Scientist: The target is a bacterial DUF559 domain-containing protein, or possibly one domain of it.

Target sequence: MIEGELAYPDLSWPELRVGLEYNGEIHLLDRRTYGTEMNRIRTFQDHGWDLNILVLDDLEDPALRWKWIQWLAEKLNRRSQRAG

Starting antibody Fv: VH: DVQLQESGPSLVKPSQTLSLTCSVTGDSITSGYWSWIRKFPGNRLEYMGYVDYNGDTLYNPSLKSRISITRDTSKNQYYLDLNSVTTEDTATYYCANLRRDYWGQGTLVTVSA VL: DIVLTQSPATLSVTPGNSVSLSCRASQSVAFYLHWYQQKSHESPRLLIKYASILASGIPSRFSGSGSGTDFTLSINSVETEDFGMYFCQQSFFALKTFGGGTKLEIK

This is the structural model for those sequences.
């Protein structure tokens, strides 16, 4: 069953098909939902979404934090220019 | 000053269970993800699975019916059990925490009659 | 499962020359692609994390680029200690996977 239509990413810009998954330790640690979450991510990617995973501990690393900011800015700017 | 050290037998007979221990010093296994990875002859790496800080596991589907990863937080150790081994399981086995860039030295396990 | 395909399988190079190694993912892994070096009888050594961040203690002749599905490790002016195996590894999905490796050898 495709769940992507009803379960948007944790933070998203649907008109631009850009999203961020808020992936705290609890979300990644629920083994019972692993296959469902992997399929959900794959479904969004198959429908043209640019997705990334936000791990809060990664924000403590300045180099990784900057790379996150650049990734998000590039995806939003590219899709905004295309969508108008 | 974080060290991961694999220990266990270097030779296992076919159909037996391969059992390894990873001893962790300098960091606690109650935080993060603790993995087993193996390198086959021919230099192919295979991610086998992890046990996390809650004791939950994720296994490579190719091994799911045969693999078990467990831990003992009081000893700060985690373990690999691989059942029903064959000669194709001959490999160097590593314990690792990939996100923190921790690797053990690796231990060669040969499966031979 | 995410398949990482590395090319070429073997790369022969004269020390002093520069090389590039390719890793292609079967599905987007965003920038969650890491590069390791492994020499005979040693554990993997992290070179590049998150596509382009140089790992601690790694010489600046190593660099990484790419995003999504296509990634490149570059070694500028290869030195003799650089010969060995190189692997890419993705961490976008919970089940980690490694590429098949590229052997860098002396020409």
């Amino acid at each position: 069953m495709i769940e992507g239509e009803l379960a948007y990413p944790d933070l998203s810009w649907p008109e631009l098909r850009v999203g961020l998954e808020y992936n705290g330790e609890i979300h990644l640690l629920d083994r019972r939902t692993y296959g469902t979450e992997m399929n959900r991510i794959r479904t969004f990617q198959d429908h043209g979404w640019d997705l990334n995973i936000l791990v809060l501990d990664d924000l403590e690393d300045p180099a990784l934090r900057w790379k996150w900011i650049q990734w998000l800015a590039e995806k939003l700017n590219r899709r905004s220019q295309r969508a108008g | 000053d974080v060290q991961l050290q694999e220990s266990g037998p270097s030779l296992v007979k076919p159909s037996q269970t391969l059992s390894l221990t990873c001893s962790v010093t300098g960091d606690s296994i109650t935080s993060g993800y603790w993995s087993w990875i193996r390198k086959f002859p021919g230099n192919r790496l295979e991610y086998m699975g992890y046990v996390d800080y809650n004791g939950d596991t994720l296994y490579n589907p190719s091994l799911k019916s045969r693999i078990s990863i467990t831990r003992d937080t009081s000893k700060n150790q985690y373990y690999l059990d691989l059942n029903s081994v064959t000669t194709e399981d001959t490999a160097t086995y590593y314990c690792a925490n990939l996100r923190r860039d921790y690797w053990g030295q690796g231990t060669l396990v040969t499966v031979s009659a | 499962d995410i398949v990482l395909t590395q090319s070429p399988a073997t790369l022969s190079v004269t020390p002093g020359n520069s090389v590039s190694l390719s890793c292609r993912a079967s599905q987007s892994v965003a920038f969650y692609l890491h590069w390791y070096q492994q020499k005979s009888h040693e554990s993997p050594r992290l070179l590049i994390k998150y596509a382009s961040i140089l790992a601690s203690g790694i010489p600046s002749r190593f660099s990484g680029s790419g995003s999504g599905t296509d990634f490149t490790l570059s070694i500028n002016s290869v030195e003799t200690e650089d010969f060995g195996m190189y692997f890419c590894q993705q961490s976008f999905f919970a089940l980690k996977t490694f590429g098949g490796g590229t052997k860098l050898e002396i020409k």

Colleague: All structures and binding outcomes here are computed predictions, with no affinity measurements behind them.

Scientist: With each chain numbered sequentially, the first step is L:F93N, in CDR-L3. L:Phe93 rests against the target's helical Met38 and Ile41. What happens?

Colleague: The edit is predicted to impair binding, and no reliable pose emerges. A small polar amide probably cannot cover those hydrophobic side chains as the ring does.

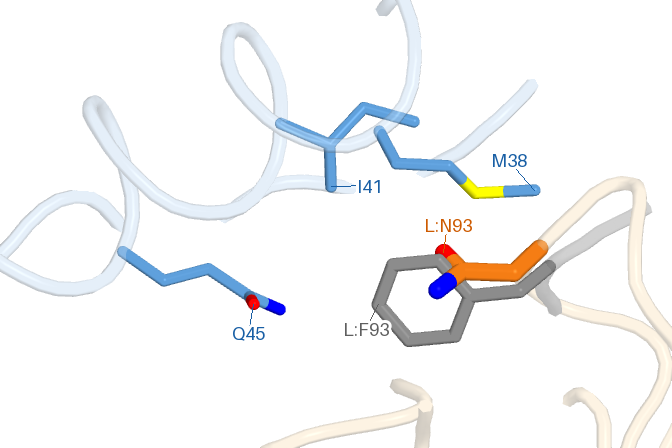
L:F93N beside target Met38, Ile41 and Gln45, with the old side chain gray, the new one orange and target residues blue. In every panel, a dashed line is a polar contact in that particular model; the text goes by what most predictions agree on, which may be fewer bonds.

Scientist: What about L:L95F? L:Leu95 lies against the target's Tyr34 and hydrogen-bonds to it through its own backbone.

Colleague: Predicted binding is about the same, so the incumbent, our best design so far, stays. The pose is too uncertain to say what the new ring touches.

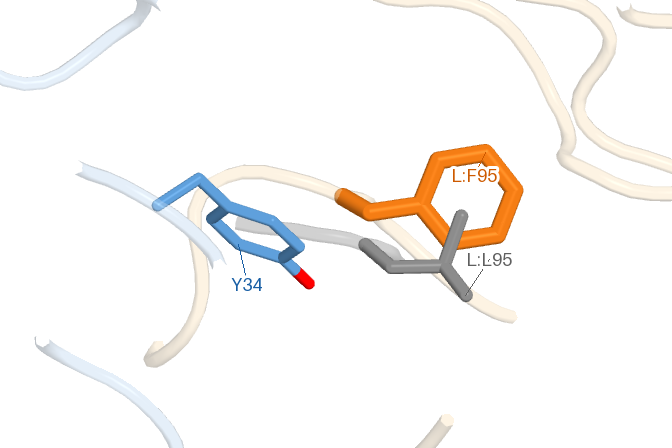
L:F95 replacing leucine (L:L95F) near target Tyr34.

Scientist: Next is L:Y32K, in CDR-L1. L:Tyr32 sits against the target's Asn52 and hydrogen-bonds to Asn52, Trp68 and the backbone of Ile53.

Colleague: This is a better predicted binder and becomes the incumbent. Lysine keeps the bond to the target's Ile53 backbone and forms a salt bridge with Asp58, which H:Arg99 gives up. L:Phe93 gains contact with target Ile53, while the light chain loses contacts with Leu64 and Ala63. A long, positive side chain seems to suit a spot offering both a backbone partner and an acid.

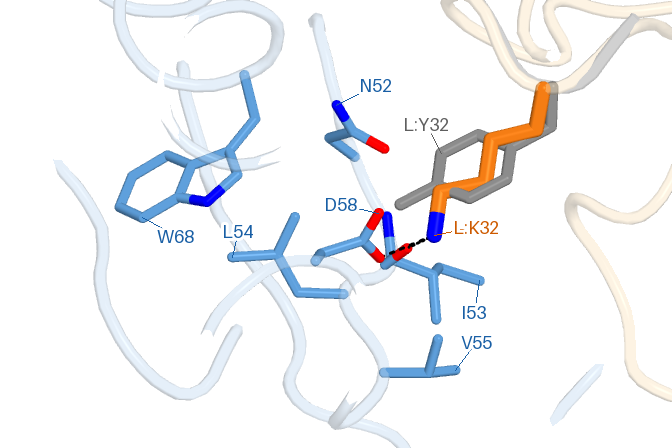
L:Y32K among target Asn52, Ile53, Asp58 and Trp68.

Scientist: And its neighbor, L:F31Y? L:Phe31 nestles against the target's Asn52, Lys67, Trp68 and Trp71.

Colleague: The edit is predicted to improve binding and is carried forward. Tyrosine keeps all those contacts and adds a hydrogen bond to target Asn52, while L:Tyr50 gains a backbone hydrogen bond with Lys67. The hydroxyl likely adds a polar anchor without sacrificing ring packing.

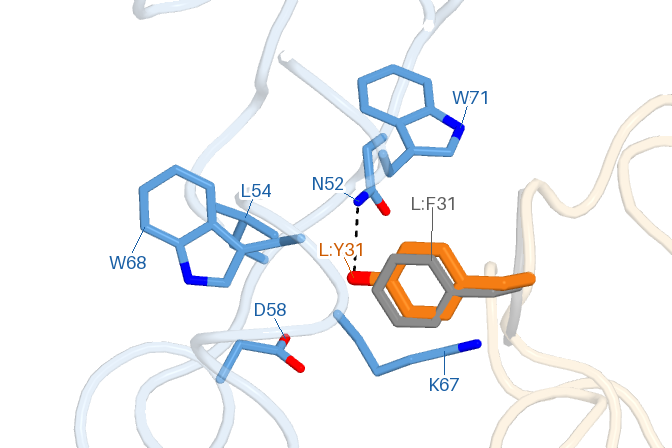
L:F31Y with target Asn52, Lys67, Trp68 and Trp71.

Scientist: H:D52R reverses a charge in CDR-H2, where H:Asp52 has no consistent target contact. Does that matter?

Colleague: It leaves predicted binding essentially unchanged and is not kept. Arginine finds no lasting partner either, which may be why the charge counts for little.

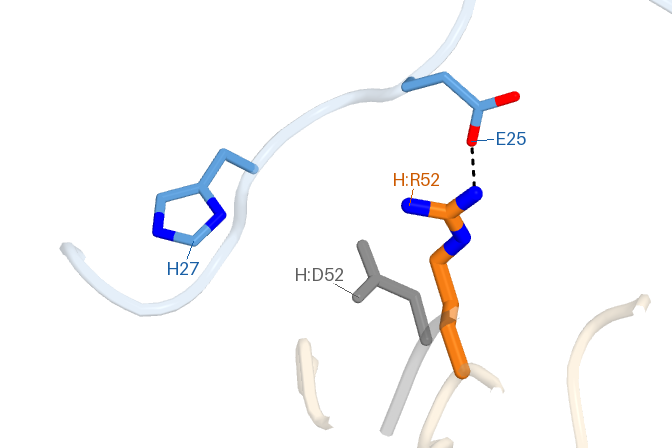
H:D52R with target Glu25 and His27.

Scientist: How does L:F92S fare? L:Phe92 contacts the target's helical Ile41 and the strand residues Leu51, Asn52 and Ile53.

Colleague: It is a far poorer predicted binder, without a dependable pose. Serine presumably leaves bare the largely hydrophobic patch between helix and strand.

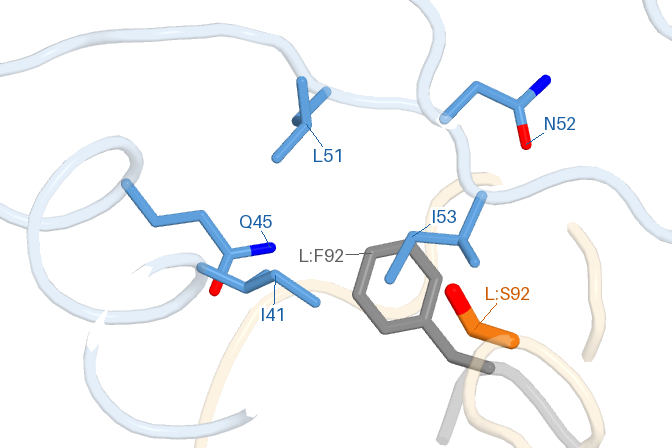
L:F92S with target Ile41, Leu51, Asn52 and Ile53.

Scientist: This step pairs L:K32W with L:F92K. L:Lys32 binds the target's Asp58 and Ile53 backbone, and L:Phe92 covers the patch we just discussed.

Colleague: Together they are predicted to impair binding severely, and the pose is uncertain. Tryptophan cannot make the salt bridge, and lysine would bring charge to a greasy surface. Either could hurt, but this step cannot separate them.

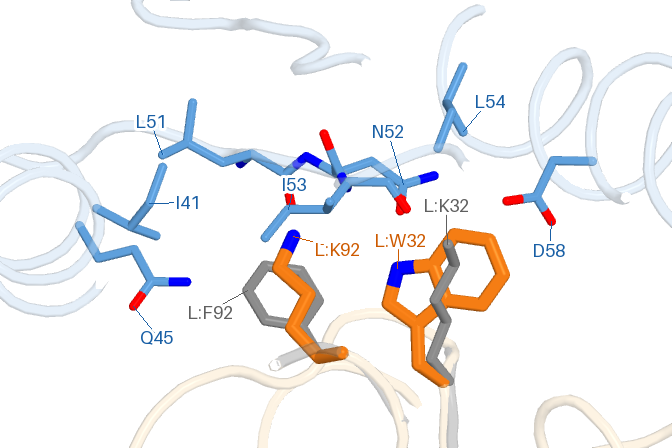
L:K32W and L:F92K laid onto the earlier design's pose, with target Ile41, Leu51, Ile53 and Asp58.

Scientist: What about L:K32N alone, replacing the same link to the target's Asp58 and Ile53?

Colleague: Again we get a much poorer predicted binder with no trustworthy pose. Asparagine can hydrogen-bond, but it is short and neutral, so reach and charge probably both matter.

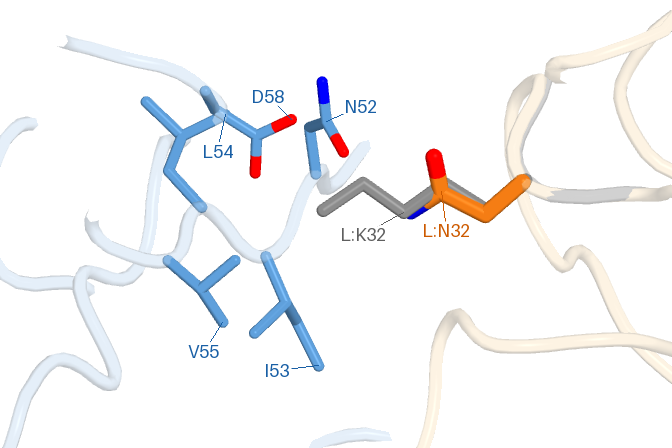
L:K32N laid onto the earlier design's pose, with target Asn52, Ile53 and Asp58.

Scientist: Now L:Y31L. L:Tyr31 hydrogen-bonds to the target's Asn52 and lies against it, Lys67, Trp68 and Trp71.

Colleague: That is predicted to impair binding sharply, and the antibody cannot be placed reliably. Leucine lacks both ring and hydroxyl. With tyrosine ahead of phenylalanine, the site appears to want a flat aromatic face, ideally with a polar tip.

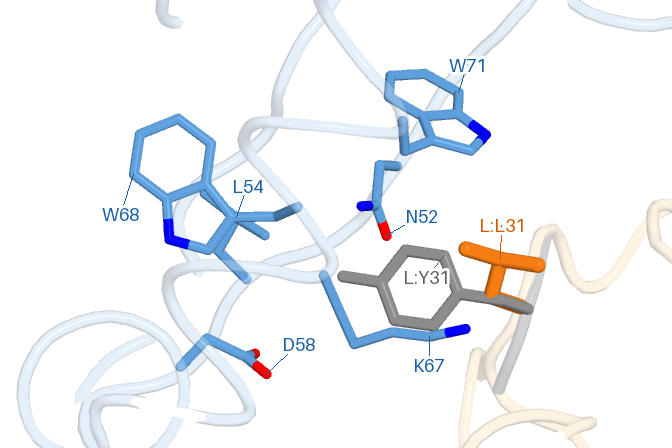
L:Y31L laid onto the earlier design's pose, with target Asn52, Lys67, Trp68 and Trp71.

Scientist: L:L95F returns, now on the current incumbent. L:Leu95 still has its packing and backbone hydrogen bond with the target's Tyr34.

Colleague: Predicted binding holds level, and leucine stays. Phenylalanine leans on target Tyr34 but loses the hydrogen bond, so the extra bulk seems to bring no net benefit.

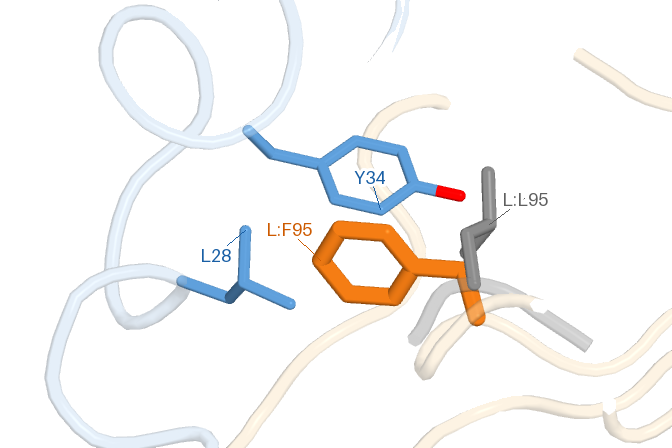
L:L95F with target Leu28 and Tyr34.

Scientist: H:Y50F removes a hydroxyl in CDR-H2. H:Tyr50 has no lasting contact with the target.

Colleague: The result is a better predicted binder, and the new incumbent. H:Phe50 makes no steady contact either, but H:Tyr53 gains a hydrogen bond to the target's loop residue Glu25. The effect may be indirect, through how the CDR sits; the contacts at the edited position do not explain it.

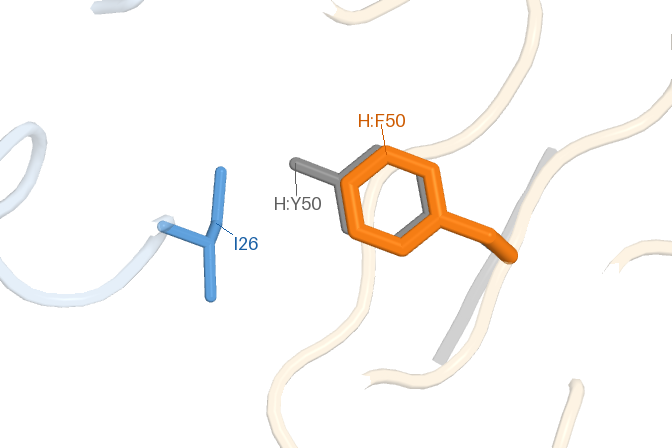
H:Y50F with target Ile26.

Scientist: And L:S28T? L:Ser28, in CDR-L1, uses its backbone to hydrogen-bond to the target's Gln45.

Colleague: That added methyl is predicted to impair binding greatly. Threonine only grazes target Gln45, L:Gln27 also loses its bond to Gln45, and H:Tyr53 lets go of Glu25. Branching next to the backbone may disturb the loop's fit against the helix.

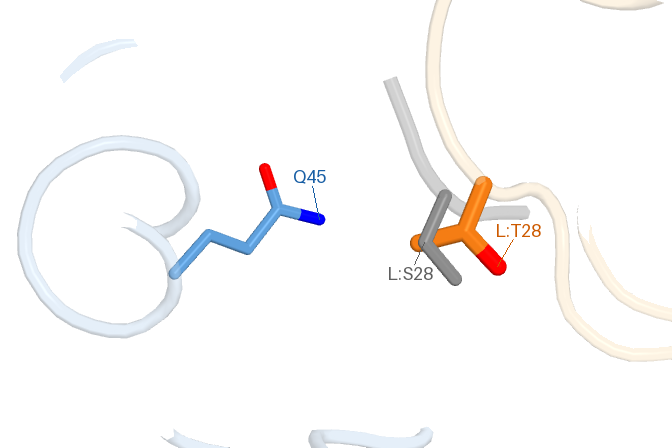
L:S28T beside target Gln45.

Scientist: L:F92W enlarges the ring lying on the target's Ile41, Leu51, Asn52 and Ile53. What follows?

Colleague: A poorer predicted binder. The pose shifts, and tryptophan keeps target Leu51 and Asn52 but trades Ile41 and Ile53 for Trp71. Some contacts appear elsewhere, including H:Arg99 with target Val55, yet L:Gln27 and L:Ser28 lose their bonds to Gln45, and H:Tyr33 its bond to Glu25. With serine also faring poorly, the patch seems sized for phenylalanine.

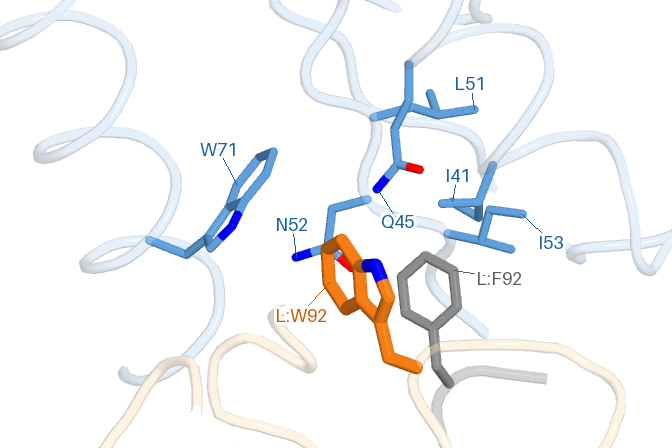
L:F92W with target Ile41, Leu51, Asn52, Ile53 and Trp71.

Scientist: Next come H:D56K and L:L95V together. H:Asp56 just brushes the target's Ile26, while L:Leu95 packs and hydrogen-bonds with Tyr34.

Colleague: The pair is predicted to improve binding, and both edits enter the incumbent. Valine keeps both interactions with target Tyr34, lysine has no stable partner, and H:Tyr33 and H:Tyr53 lose contacts with Glu25. These changes do not explain the gain, and neither edit can be credited alone.

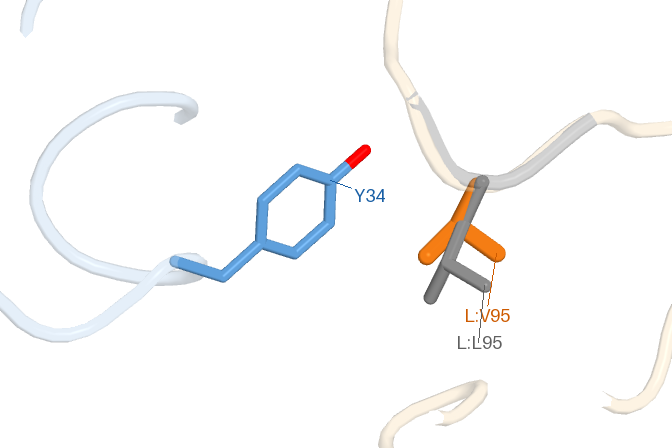
L:L95V beside target Tyr34.

Scientist: What about H:Y53R with L:A94P? H:Tyr53 now lacks a steady contact, and L:Ala94 only skims the target's Tyr34.

Colleague: Predicted binding stays about where it is, so neither is kept. Arginine forms a salt bridge with target Glu25, proline meets Ile26 and Tyr34, and L:Gln27 bonds to Arg42. However, L:Tyr31 loses a hydrogen bond to the target's Trp68 backbone. The gains and the loss may offset each other.

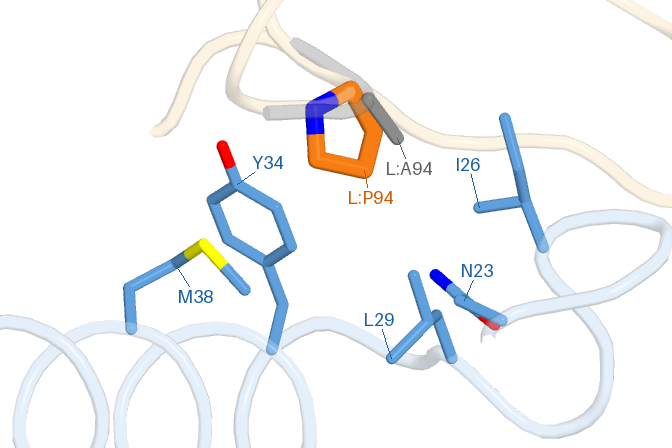
L:A94P with target Ile26, Leu29, Tyr34 and Met38.

Scientist: In CDR-L2, L:S52P replaces a serine that hydrogen-bonds to the target's Lys67.

Colleague: It is a comparable predicted binder, and the incumbent stands. Proline hardly reaches target Lys67 and L:Tyr50 loses its bond there too, while H:Tyr33 regains one to Glu25. The bonds to Lys67 seem dispensable, or at least replaceable.

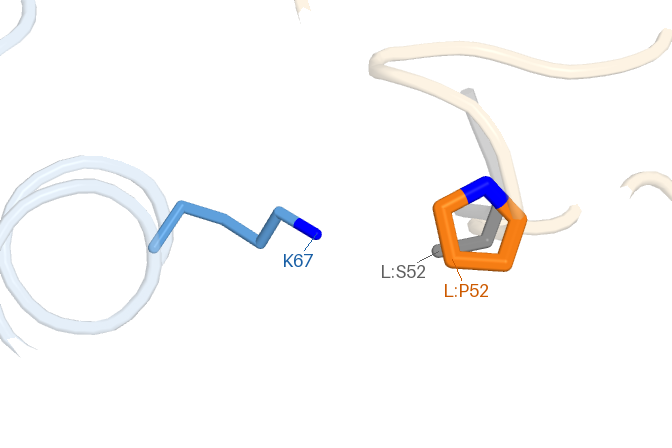
L:S52P beside target Lys67.

Scientist: H:Y33S removes a CDR-H1 ring that lightly touches the target's Gly24, Glu25 and Ile26. Is it missed?

Colleague: Predicted binding shows no real change, and the edit is left out. Serine makes no consistent contact, and L:Gln27 picks up a bond to target Arg42. The ring's glancing contact probably contributes little.

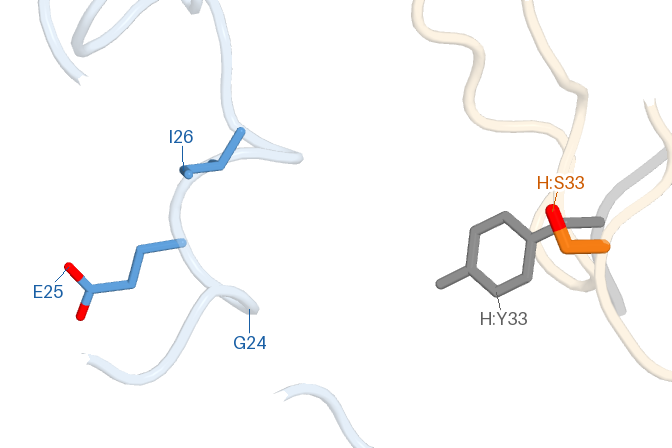
H:Y33S with target Gly24, Glu25 and Ile26.

Scientist: And L:F93I? L:Phe93 now spans the target's Met38, Ile41 and Ile53.

Colleague: Isoleucine makes a poorer predicted binder. It keeps only target Met38. Taken with the earlier asparagine, this suggests the position needs the ring's reach as well as its hydrophobicity.

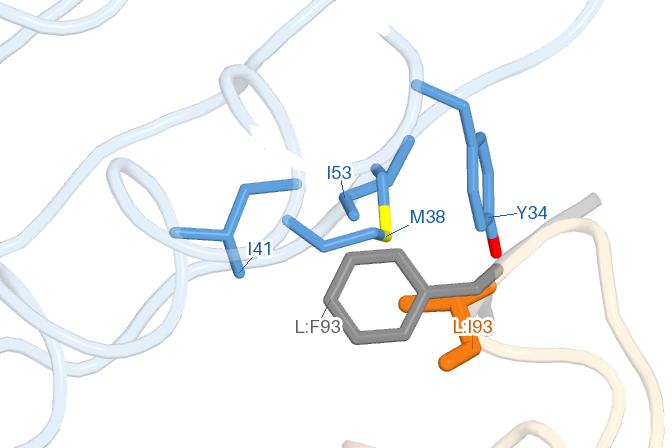
L:F93I with target Tyr34, Met38, Ile41 and Ile53.

Scientist: Which design comes out best overall?

Colleague: The incumbent carrying L:Y32K, L:F31Y, H:Y50F, H:D56K and L:L95V. It is a far better predicted binder than the start, with a confidently modelled interface.

Final sequences: VH: DVQLQESGPSLVKPSQTLSLTCSVTGDSITSGYWSWIRKFPGNRLEYMGFVDYNGKTLYNPSLKSRISITRDTSKNQYYLDLNSVTTEDTATYYCANLRRDYWGQGTLVTVSA VL: DIVLTQSPATLSVTPGNSVSLSCRASQSVAYKLHWYQQKSHESPRLLIKYASILASGIPSRFSGSGSGTDFTLSINSVETEDFGMYFCQQSFFAVKTFGGGTKLEIK

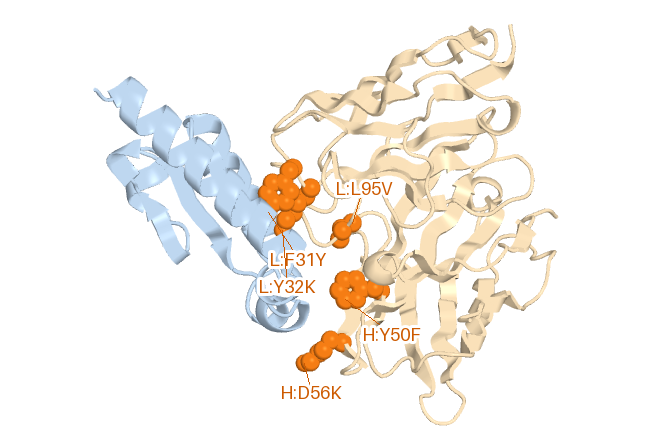
The final complex, with the target pale blue, the binder pale orange and side chains that differ from the start as orange spheres.

Scientist: So what does this target want from a binder?

Colleague: The predictions favor an interface carried mainly by CDR-L1 and CDR-L3. They prefer tyrosine at L:31, against the target's Asn52, Lys67, Trp68 and Trp71, and lysine at L:32, reaching Asp58 and the Ile53 backbone. Phenylalanines at L:92 and L:93 cover the target's Met38, Ile41, Leu51 and Ile53. Serine at L:28 preserves a backbone bond to target Gln45, and valine or leucine at L:95 preserves one to Tyr34.

The heavy chain makes fewer contacts, with H:Leu58 on target Tyr34 and H:Arg99 paired with Asp57. Phenylalanine is favored at H:50, perhaps indirectly, while H:33, H:52 and L:52 tolerate the replacements tried. The predictions argue against threonine at L:28, losing the ring at L:31 or L:93, a short neutral residue at L:32, and either shrinking or enlarging L:Phe92.